A nanobody against the helical face of a bacterial monooxygenase

The site considered here, on a bacterial antibiotic biosynthesis monooxygenase, is a helical surface where nonpolar side chains lie among glutamates, arginines and neutral polar groups. A binder must cover the nonpolar parts without stripping water from charges that it cannot then satisfy.

Target sequence: MLTKAVFATLVAREGKEAEVEVFLRSAKTIIEGEPGTRTWYAVKINSREYGIFDTFDDEKGMQTHLHGRVAEALAAQAPELFSEDPIISTYDILANT

Starting nanobody: QVQLQESGGGLVQAGGSLRLSCAASGRTVSILFMGWFRQAPGKEREFVAAVSWSDGGTYNADSVKGRFTISRDNAKNTVSLQMNSLKPEDTAVYYCAAVSVGISYSSIWQYWGQGTQVTVSS

Predicted starting complex, target first:
Amino acid sequence: MLTKAVFATLVAREGKEAEVEVFLRSAKTIIEGEPGTRTWYAVKINSREYGIFDTFDDEKGMQTHLHGRVAEALAAQAPELFSEDPIISTYDILANT
Amino acid sequence: QVQLQESGGGLVQAGGSLRLSCAASGRTVSILFMGWFRQAPGKEREFVAAVSWSDGGTYNADSVKGRFTISRDNAKNTVSLQMNSLKPEDTAVYYCAAVSVGISYSSIWQYWGQGTQVTVSS
């Protein structure tokens, strides 16, 4: 049963859009090696804004993801890739299908 | 565990063309993307283009769209960058880079070549 979610908002620096998309597409394969991350969606909102929506069975899975390889790479690359600090919020899931 | 070697750099007049090549060796089954970055003197390194190893999708920086074409040869573990309509602003050291499933804390681009110089004269 999914109980926890994360949503991250990312704003690419001008000229970094293609590199951000490579990052997000590469992350899919790495996330497939995180069994506690149950669903993971990377979306393009517009020409410069992107989002990541993830779901988890519990707090442990969520915290493992937030300290995982993709999260660490994202944090390390953020000054180069994004014009604003990524906004990362956590949620309790009230309902899902 | 992946080694990258660039070739094809050189001096060319504005409006001309060059083709860069990058050969990967070592544990290449782990490659997810290969691509090119460039760095001009006094400037930050910038992304140029990448190609997905699984589906062949390509991604280009806006500054080179329509002029540069990245292509891959998975059988030989190589990528090429066809650079057309070159401008003096394209003068830089061009680095091949690879994204791998391997471990990196600072970047998904874990493997880098030594670079090849491209000089575009006016």

All structures and binding effects described here are model predictions, not experimental observations. Residues are numbered sequentially along each chain, without an antibody numbering scheme.

At the start, all three binding loops converge on target Val22, through Phe33 of CDR1, Tyr59 of CDR2, and Ile108 and Trp109 of CDR3. The binder's framework adds Phe37 and Phe47 against target Glu19. Each candidate carries substitutions in the nanobody and is compared with the working design, the best one so far.

1. Leu32→Ser + Tyr59→Asn + Tyr105→Arg alters all three loops. Leu32 rests on target Thr29 and Tyr105 on target Glu72, while Tyr59 covers target Glu21, Val22 and Arg25 and hydrogen-bonds to that arginine. The candidate ranks worse. It has no reliable bound arrangement, so new contacts cannot be assigned. Loss of nonpolar surface is a plausible cause, though no single substitution can be blamed.

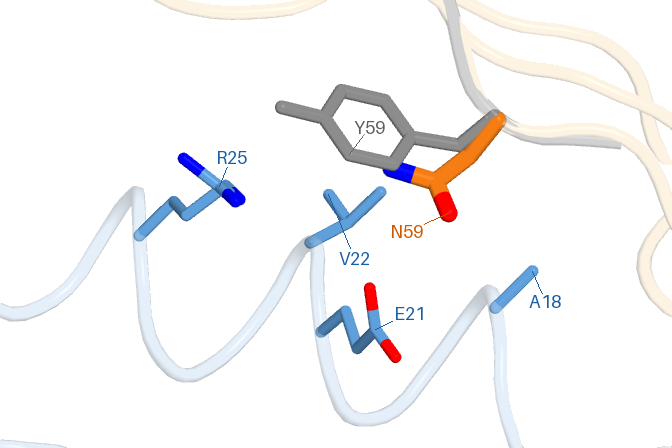
Tyr59→Asn, overlaid on the earlier design's pose near target Ala18, Glu21, Val22 and Arg25, with the old side chain gray, the new one orange and target residues blue. Each close-up shows one of several predicted models, with close polar atoms joined by dashes; the text counts only contacts that most of the models share.

2. Tyr59→Gly changes only the CDR2 tyrosine that lies across target Glu21, Val22 and Arg25. The calculation disfavors it, and again the nanobody cannot be placed with confidence. Glycine offers neither ring nor hydroxyl and makes the backbone more flexible, so the result suggests that the tyrosine helps to fix the binder on the helix.

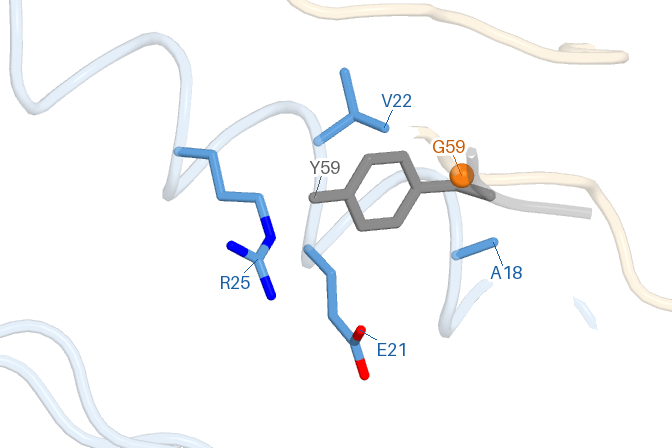
Tyr59→Gly beside target Ala18, Glu21, Val22 and Arg25.

3. Ile108→Leu moves a methyl branch in a CDR3 residue that contacts target Val22 and Phe23 and has a backbone hydrogen bond to target Gln77. The substitution is predicted to be tolerated, without gain, and is not kept. Leucine preserves both nonpolar contacts but lacks the hydrogen bond, which appears dispensable here.

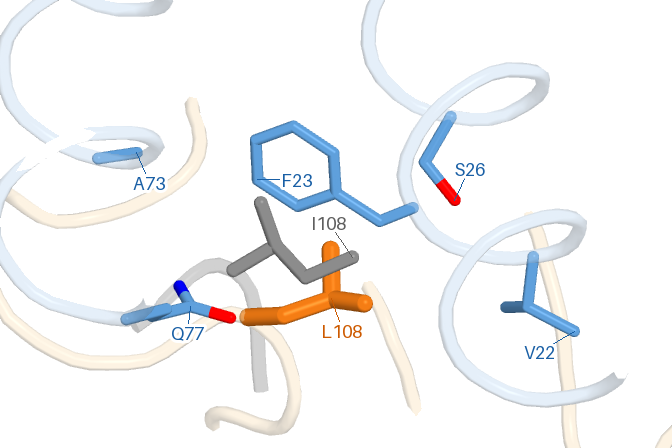
Ile108→Leu among target Val22, Phe23, Ser26, Ala73 and Gln77.

4. Leu32→Phe + Val101→Lys + Gln110→Glu replaces the CDR1 leucine on target Thr29 and two CDR3 residues with no lasting target contact. This candidate ranks better and becomes the working design. Phe32 reaches target Ile30 as well as Thr29, Lys101 gains a backbone hydrogen bond to target Arg69, and Glu110 still has no steady partner. The wider packing or the new bond could be responsible, but their effects cannot be separated.

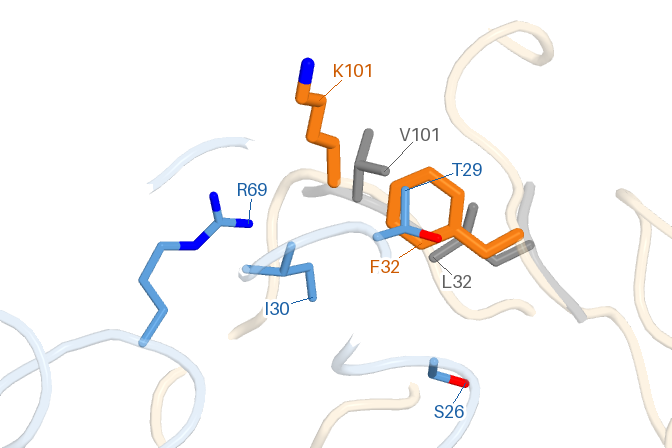
Leu32→Phe and Val101→Lys with target Ser26, Thr29, Ile30 and Arg69.

5. Val99→Ile adds one carbon to a CDR3 side chain that only grazes target Ser26. The ranking is essentially unchanged, and the working design stands. Ile99 packs against the serine and binder Phe32 picks up target Lys28, but the backbone hydrogen bonds from Lys101 to target Arg69 and from Ile108 to target Gln77 disappear. Gains and losses may cancel.

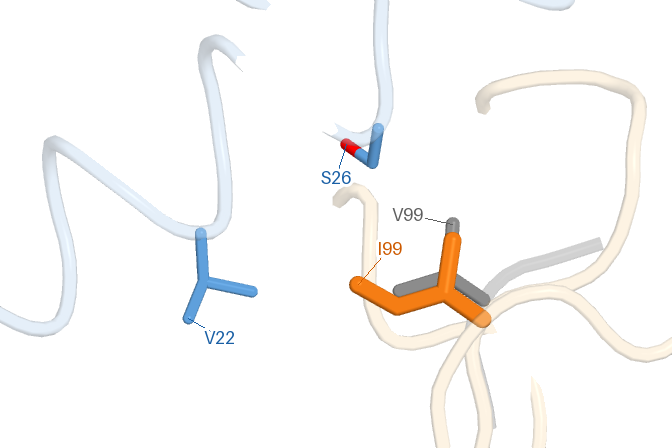
Val99→Ile near target Val22 and Ser26.

6. Ile103→Trp puts an indole ring at a CDR3 position whose isoleucine leans on target Ile30. The substitution is predicted to be advantageous and is carried forward. Trp103 contacts target Phe23, Ser26, Ala27, Ile30, Val70 and Ala73 and forms a backbone hydrogen bond to target Arg69, while those of binder Lys101 and Ile108 are lost. The broad ring probably fills a largely nonpolar groove between helices, of which isoleucine reaches only the edge.

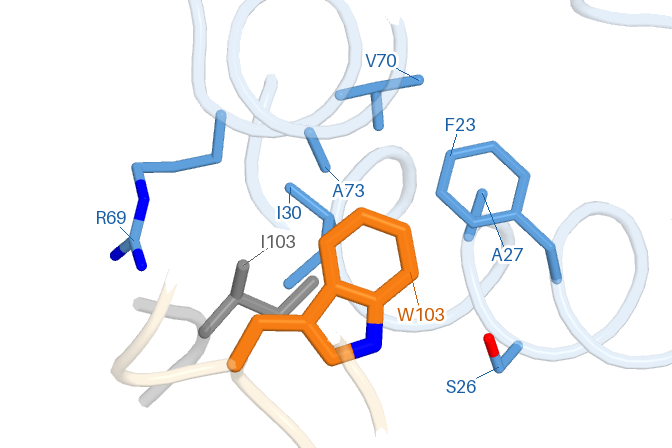
Ile103→Trp among target Phe23, Ser26, Ala27, Ile30, Arg69, Val70 and Ala73.

7. Phe32→Glu + Ser104→Val + Ile108→Ala involves CDR1 and CDR3. In the working design Phe32 now lies on target Ser26 and Thr29, Ser104 brushes target Arg69, and Ile108 meets target Phe23. The combination ranks worse. Glu32 holds only Ser26, Val104 stays marginal, and Ala108 scarcely reaches the target. Reduced packing at 32 and 108 likely outweighs a new hydrogen bond from Trp103 to target Ser26.

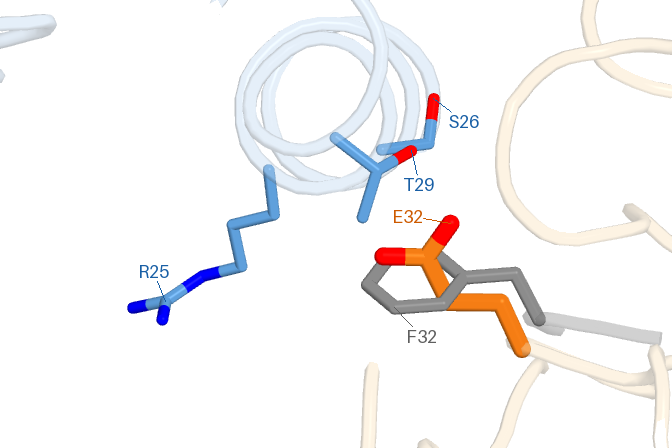
Phe32→Glu beside target Arg25, Ser26 and Thr29.

8. Tyr59→Arg places a positive charge where the tyrosine covers target Glu21, Val22 and Arg25. It is strongly disfavored by the calculation. Arg59 forms a salt bridge with Glu21 and still touches Val22, but both the packing and the hydrogen bond with Arg25 vanish. An ion pair apparently cannot repay that loss, perhaps partly because the new charge sits near the target's own arginine.

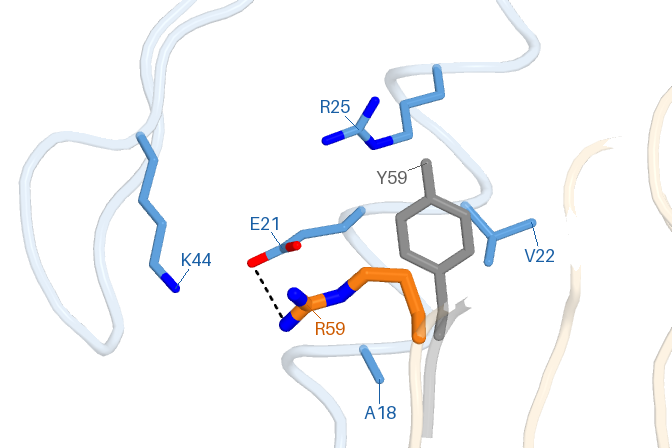
Tyr59→Arg with target Ala18, Glu21, Val22, Arg25 and Lys44.

9. Phe33→Tyr + Tyr105→Leu + Ile108→Leu changes the CDR1 ring seated on target Val22, Arg25 and Ser26, a CDR3 tyrosine now skimming target Arg69, and the isoleucine on target Phe23. The candidate ranks far worse. Tyr33 loses Ser26, Leu105 contacts target Arg69 and Glu72, and Leu108 meets Val22 and Phe23. Binder Trp103 gains a hydrogen bond to the Ser26 backbone but leaves target Val70. Since Leu108 alone is tolerated in the starting design, suspicion falls more on the added hydroxyl at 33 or the missing ring at 105.

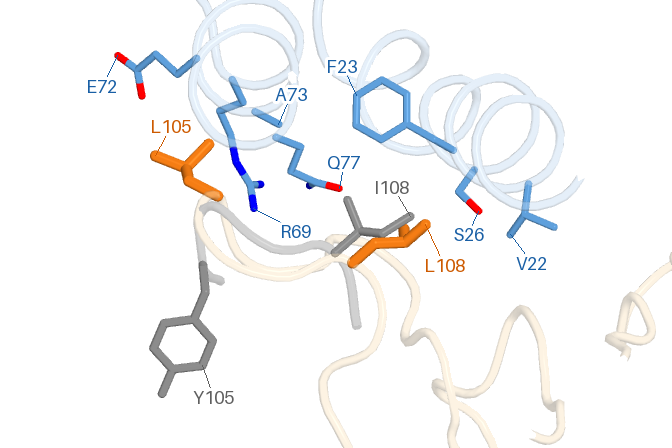
Ile108→Leu and Tyr105→Leu near target Val22, Phe23, Arg69 and Glu72.

10. Ala50→Asp + Gly102→Thr + Ser106→Ile enlarges three small residues. Ala50 of CDR2 just reaches target Val22. In CDR3, Gly102 lightly touches target Thr29, Ile30 and Arg69, and Ser106 has a backbone hydrogen bond to target Gln77. The set is predicted to be severely damaging, and no dependable complex emerges. A carboxylate beside nonpolar Val22 or crowding in CDR3 could explain this, but both remain conjecture.

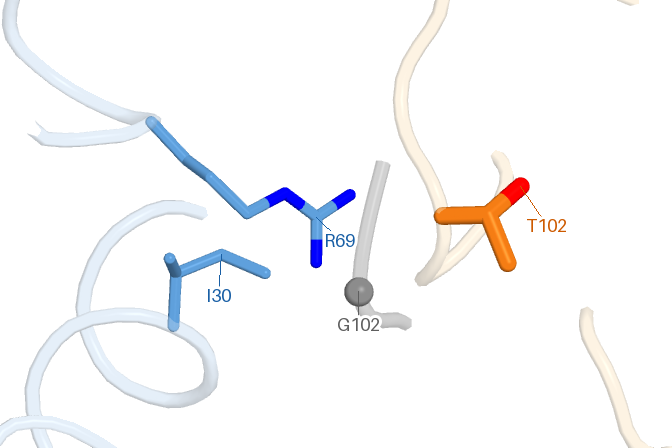
Gly102→Thr beside target Ile30 and Arg69.

11. Phe32→Ile + Val99→Ile + Gly102→His exchanges the ring on target Ser26 and Thr29, the valine at the fringe of Ser26, and the glycine near target Thr29, Ile30 and Arg69. The calculation favors this candidate, which becomes the working design. Both isoleucines press on Ser26, whereas His102 makes only glancing contact with Ile30 and Arg69. Closer fit around the serine may help, yet Ile99 alone is neutral in candidate 5, and the contacts do not fully explain the gain.

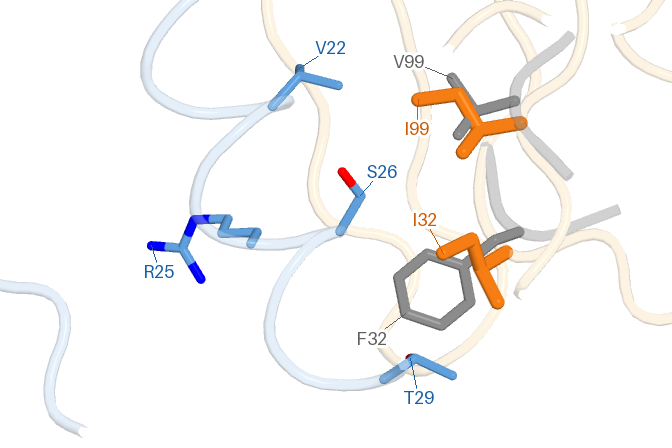
Phe32→Ile and Val99→Ile with target Val22, Arg25, Ser26 and Thr29.

12. Ser107→Pro restricts the CDR3 backbone at a residue in slight contact with target Gln77. The candidate ranks level with the working design and is not adopted. Proline packs against Gln77, and binder Ile108 regains its backbone hydrogen bond to that residue. The loop seems to accommodate the ring, but these extra contacts bring no evident benefit.

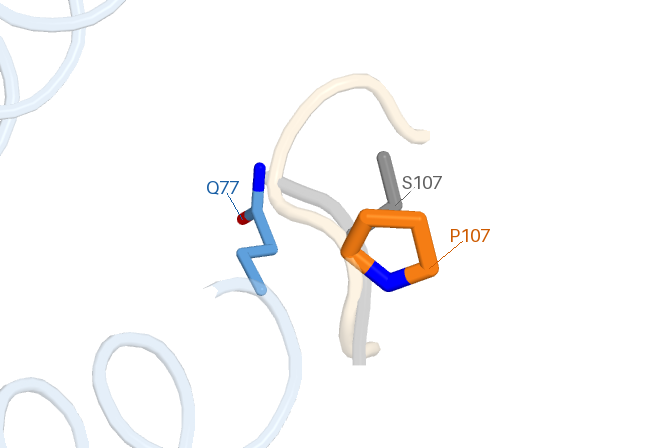
Ser107→Pro next to target Gln77.

13. Tyr105→Phe + Ser106→Asn + Ile108→Leu lies wholly within CDR3. Tyr105 now grazes target Ala73, Ser106 makes its backbone hydrogen bond to target Gln77, and Ile108 rests on target Phe23. Together they rank far worse. Phe105 has no stable contact, Asn106 loses the bond and merely brushes target Ala76 and Gln77, and Leu108 keeps Phe23. The penalty is large for such modest contact changes, hinting that Ser106 or the Tyr105 hydroxyl supports the loop's shape.

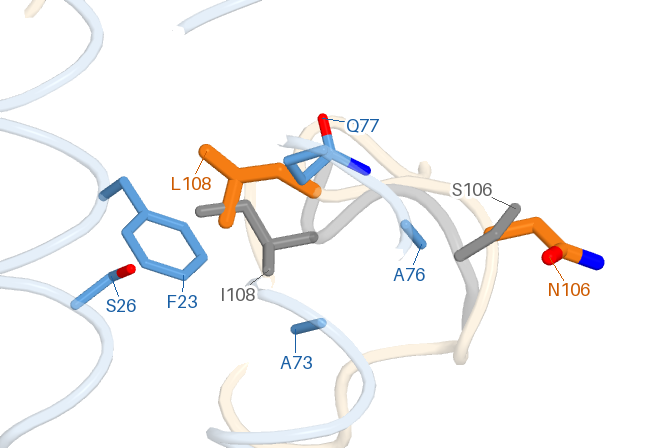
Ile108→Leu and Ser106→Asn near target Phe23, Ala73, Ala76 and Gln77.

14. Ile108→Val shortens the side chain on target Phe23 by one carbon. The change is predicted to be neutral, and isoleucine stays. Valine still reaches Phe23, which suggests that this contact does not demand an exact aliphatic shape.

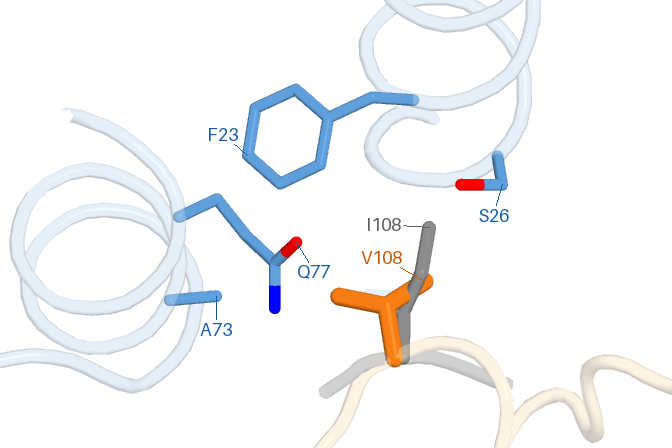
Ile108→Val with target Phe23, Ser26, Ala73 and Gln77.

15. Ser100→Thr + His102→Asp + Ile108→Tyr alters a CDR3 serine without a steady partner, the histidine bordering target Ile30 and Arg69, and the isoleucine on target Phe23. The candidate ranks about the same and is set aside. Thr100 just touches Ile30, Asp102 forms a backbone hydrogen bond to Arg69, and Tyr108 spans Phe23 and target Gln77. Binder Phe47 loses target Ala18, possibly offsetting these additions.

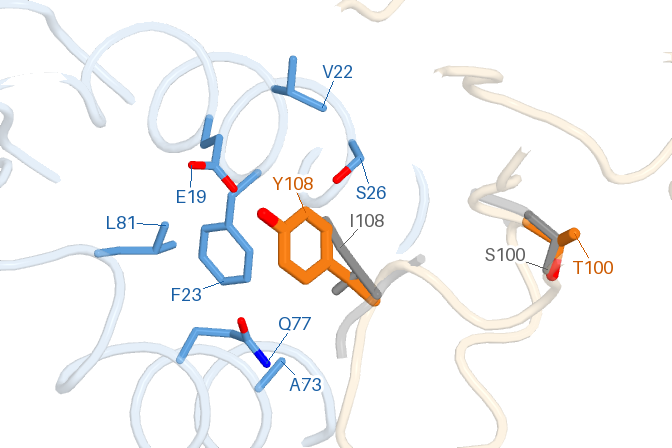
Ile108→Tyr and Ser100→Thr, with target residues including Val22, Phe23, Ser26 and Gln77.

16. Ile32→Val + Tyr59→Glu + Ser106→Arg replaces the isoleucine on target Ser26, the tyrosine across target Glu21, Val22 and Arg25, and the serine bonded to target Gln77. The calculation disfavors it. Val32 shifts to target Thr29, Arg106 lacks the hydrogen bond, and binder Phe47 gains Val22. Glu59 packs against Glu21 and Val22 and forms a salt bridge with Arg25, but brings its charge close to that of Glu21. Although its effect is not isolated, it mirrors candidate 8: either charge at 59 probably finds both a partner and a repelling neighbor.

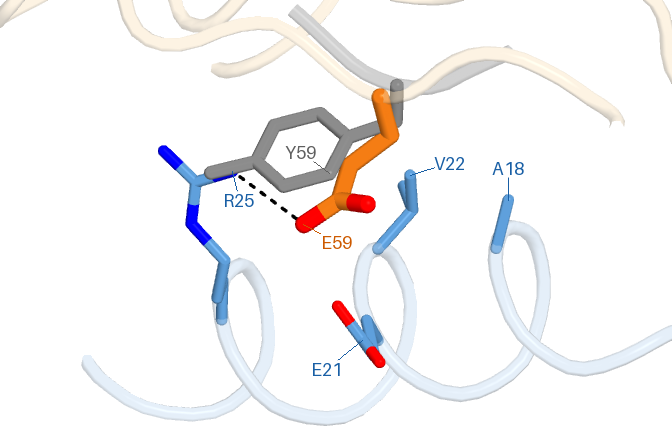
Tyr59→Glu beside target Ala18, Glu21, Val22 and Arg25.

The best design overall is candidate 11, which ranks far better than the start and has a confidently predicted interface. It accumulates the changes of candidates 4, 6 and 11, amounting to Leu32→Ile + Val99→Ile + Val101→Lys + Gly102→His + Ile103→Trp + Gln110→Glu.

Final nanobody: QVQLQESGGGLVQAGGSLRLSCAASGRTVSIIFMGWFRQAPGKEREFVAAVSWSDGGTYNADSVKGRFTISRDNAKNTVSLQMNSLKPEDTAVYYCAAISKHWSYSSIWEYWGQGTQVTVSS

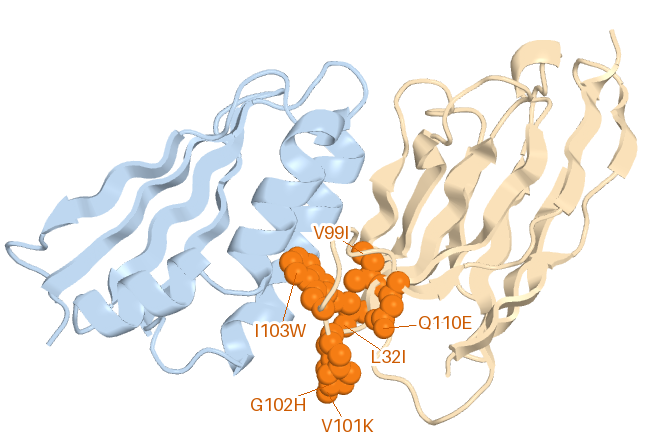
The whole final complex, with the target pale blue, the binder pale orange and side chains that differ from the start as orange spheres.

The predictions favor a binder that meets these helices with aromatic side chains. The clearest cases are tryptophan at binder position 103, reaching from target Phe23 and Ile30 to Val70 and Ala73, and tyrosine at 59, which lies between target Glu21 and Arg25 without a charge of its own. Binder Phe33 and Trp109 cover target Val22, and Phe47 covers target Ala18 and Glu19, although none is tested alone. Isoleucines at 32 and 99 suit the surface around target Ser26. Position 108 is more permissive, accepting several side chains large enough to pack against target Phe23.

The predictions argue against removing the side chain at 59 or trading its ring for a salt bridge. Every candidate that alters Tyr105 or Ser106 also ranks worse, as do those with a carboxylate at 32 or 50, though always alongside other substitutions. On this surface the calculation appears to reward well-fitted nonpolar packing more dependably than an added hydrogen bond or ion pair.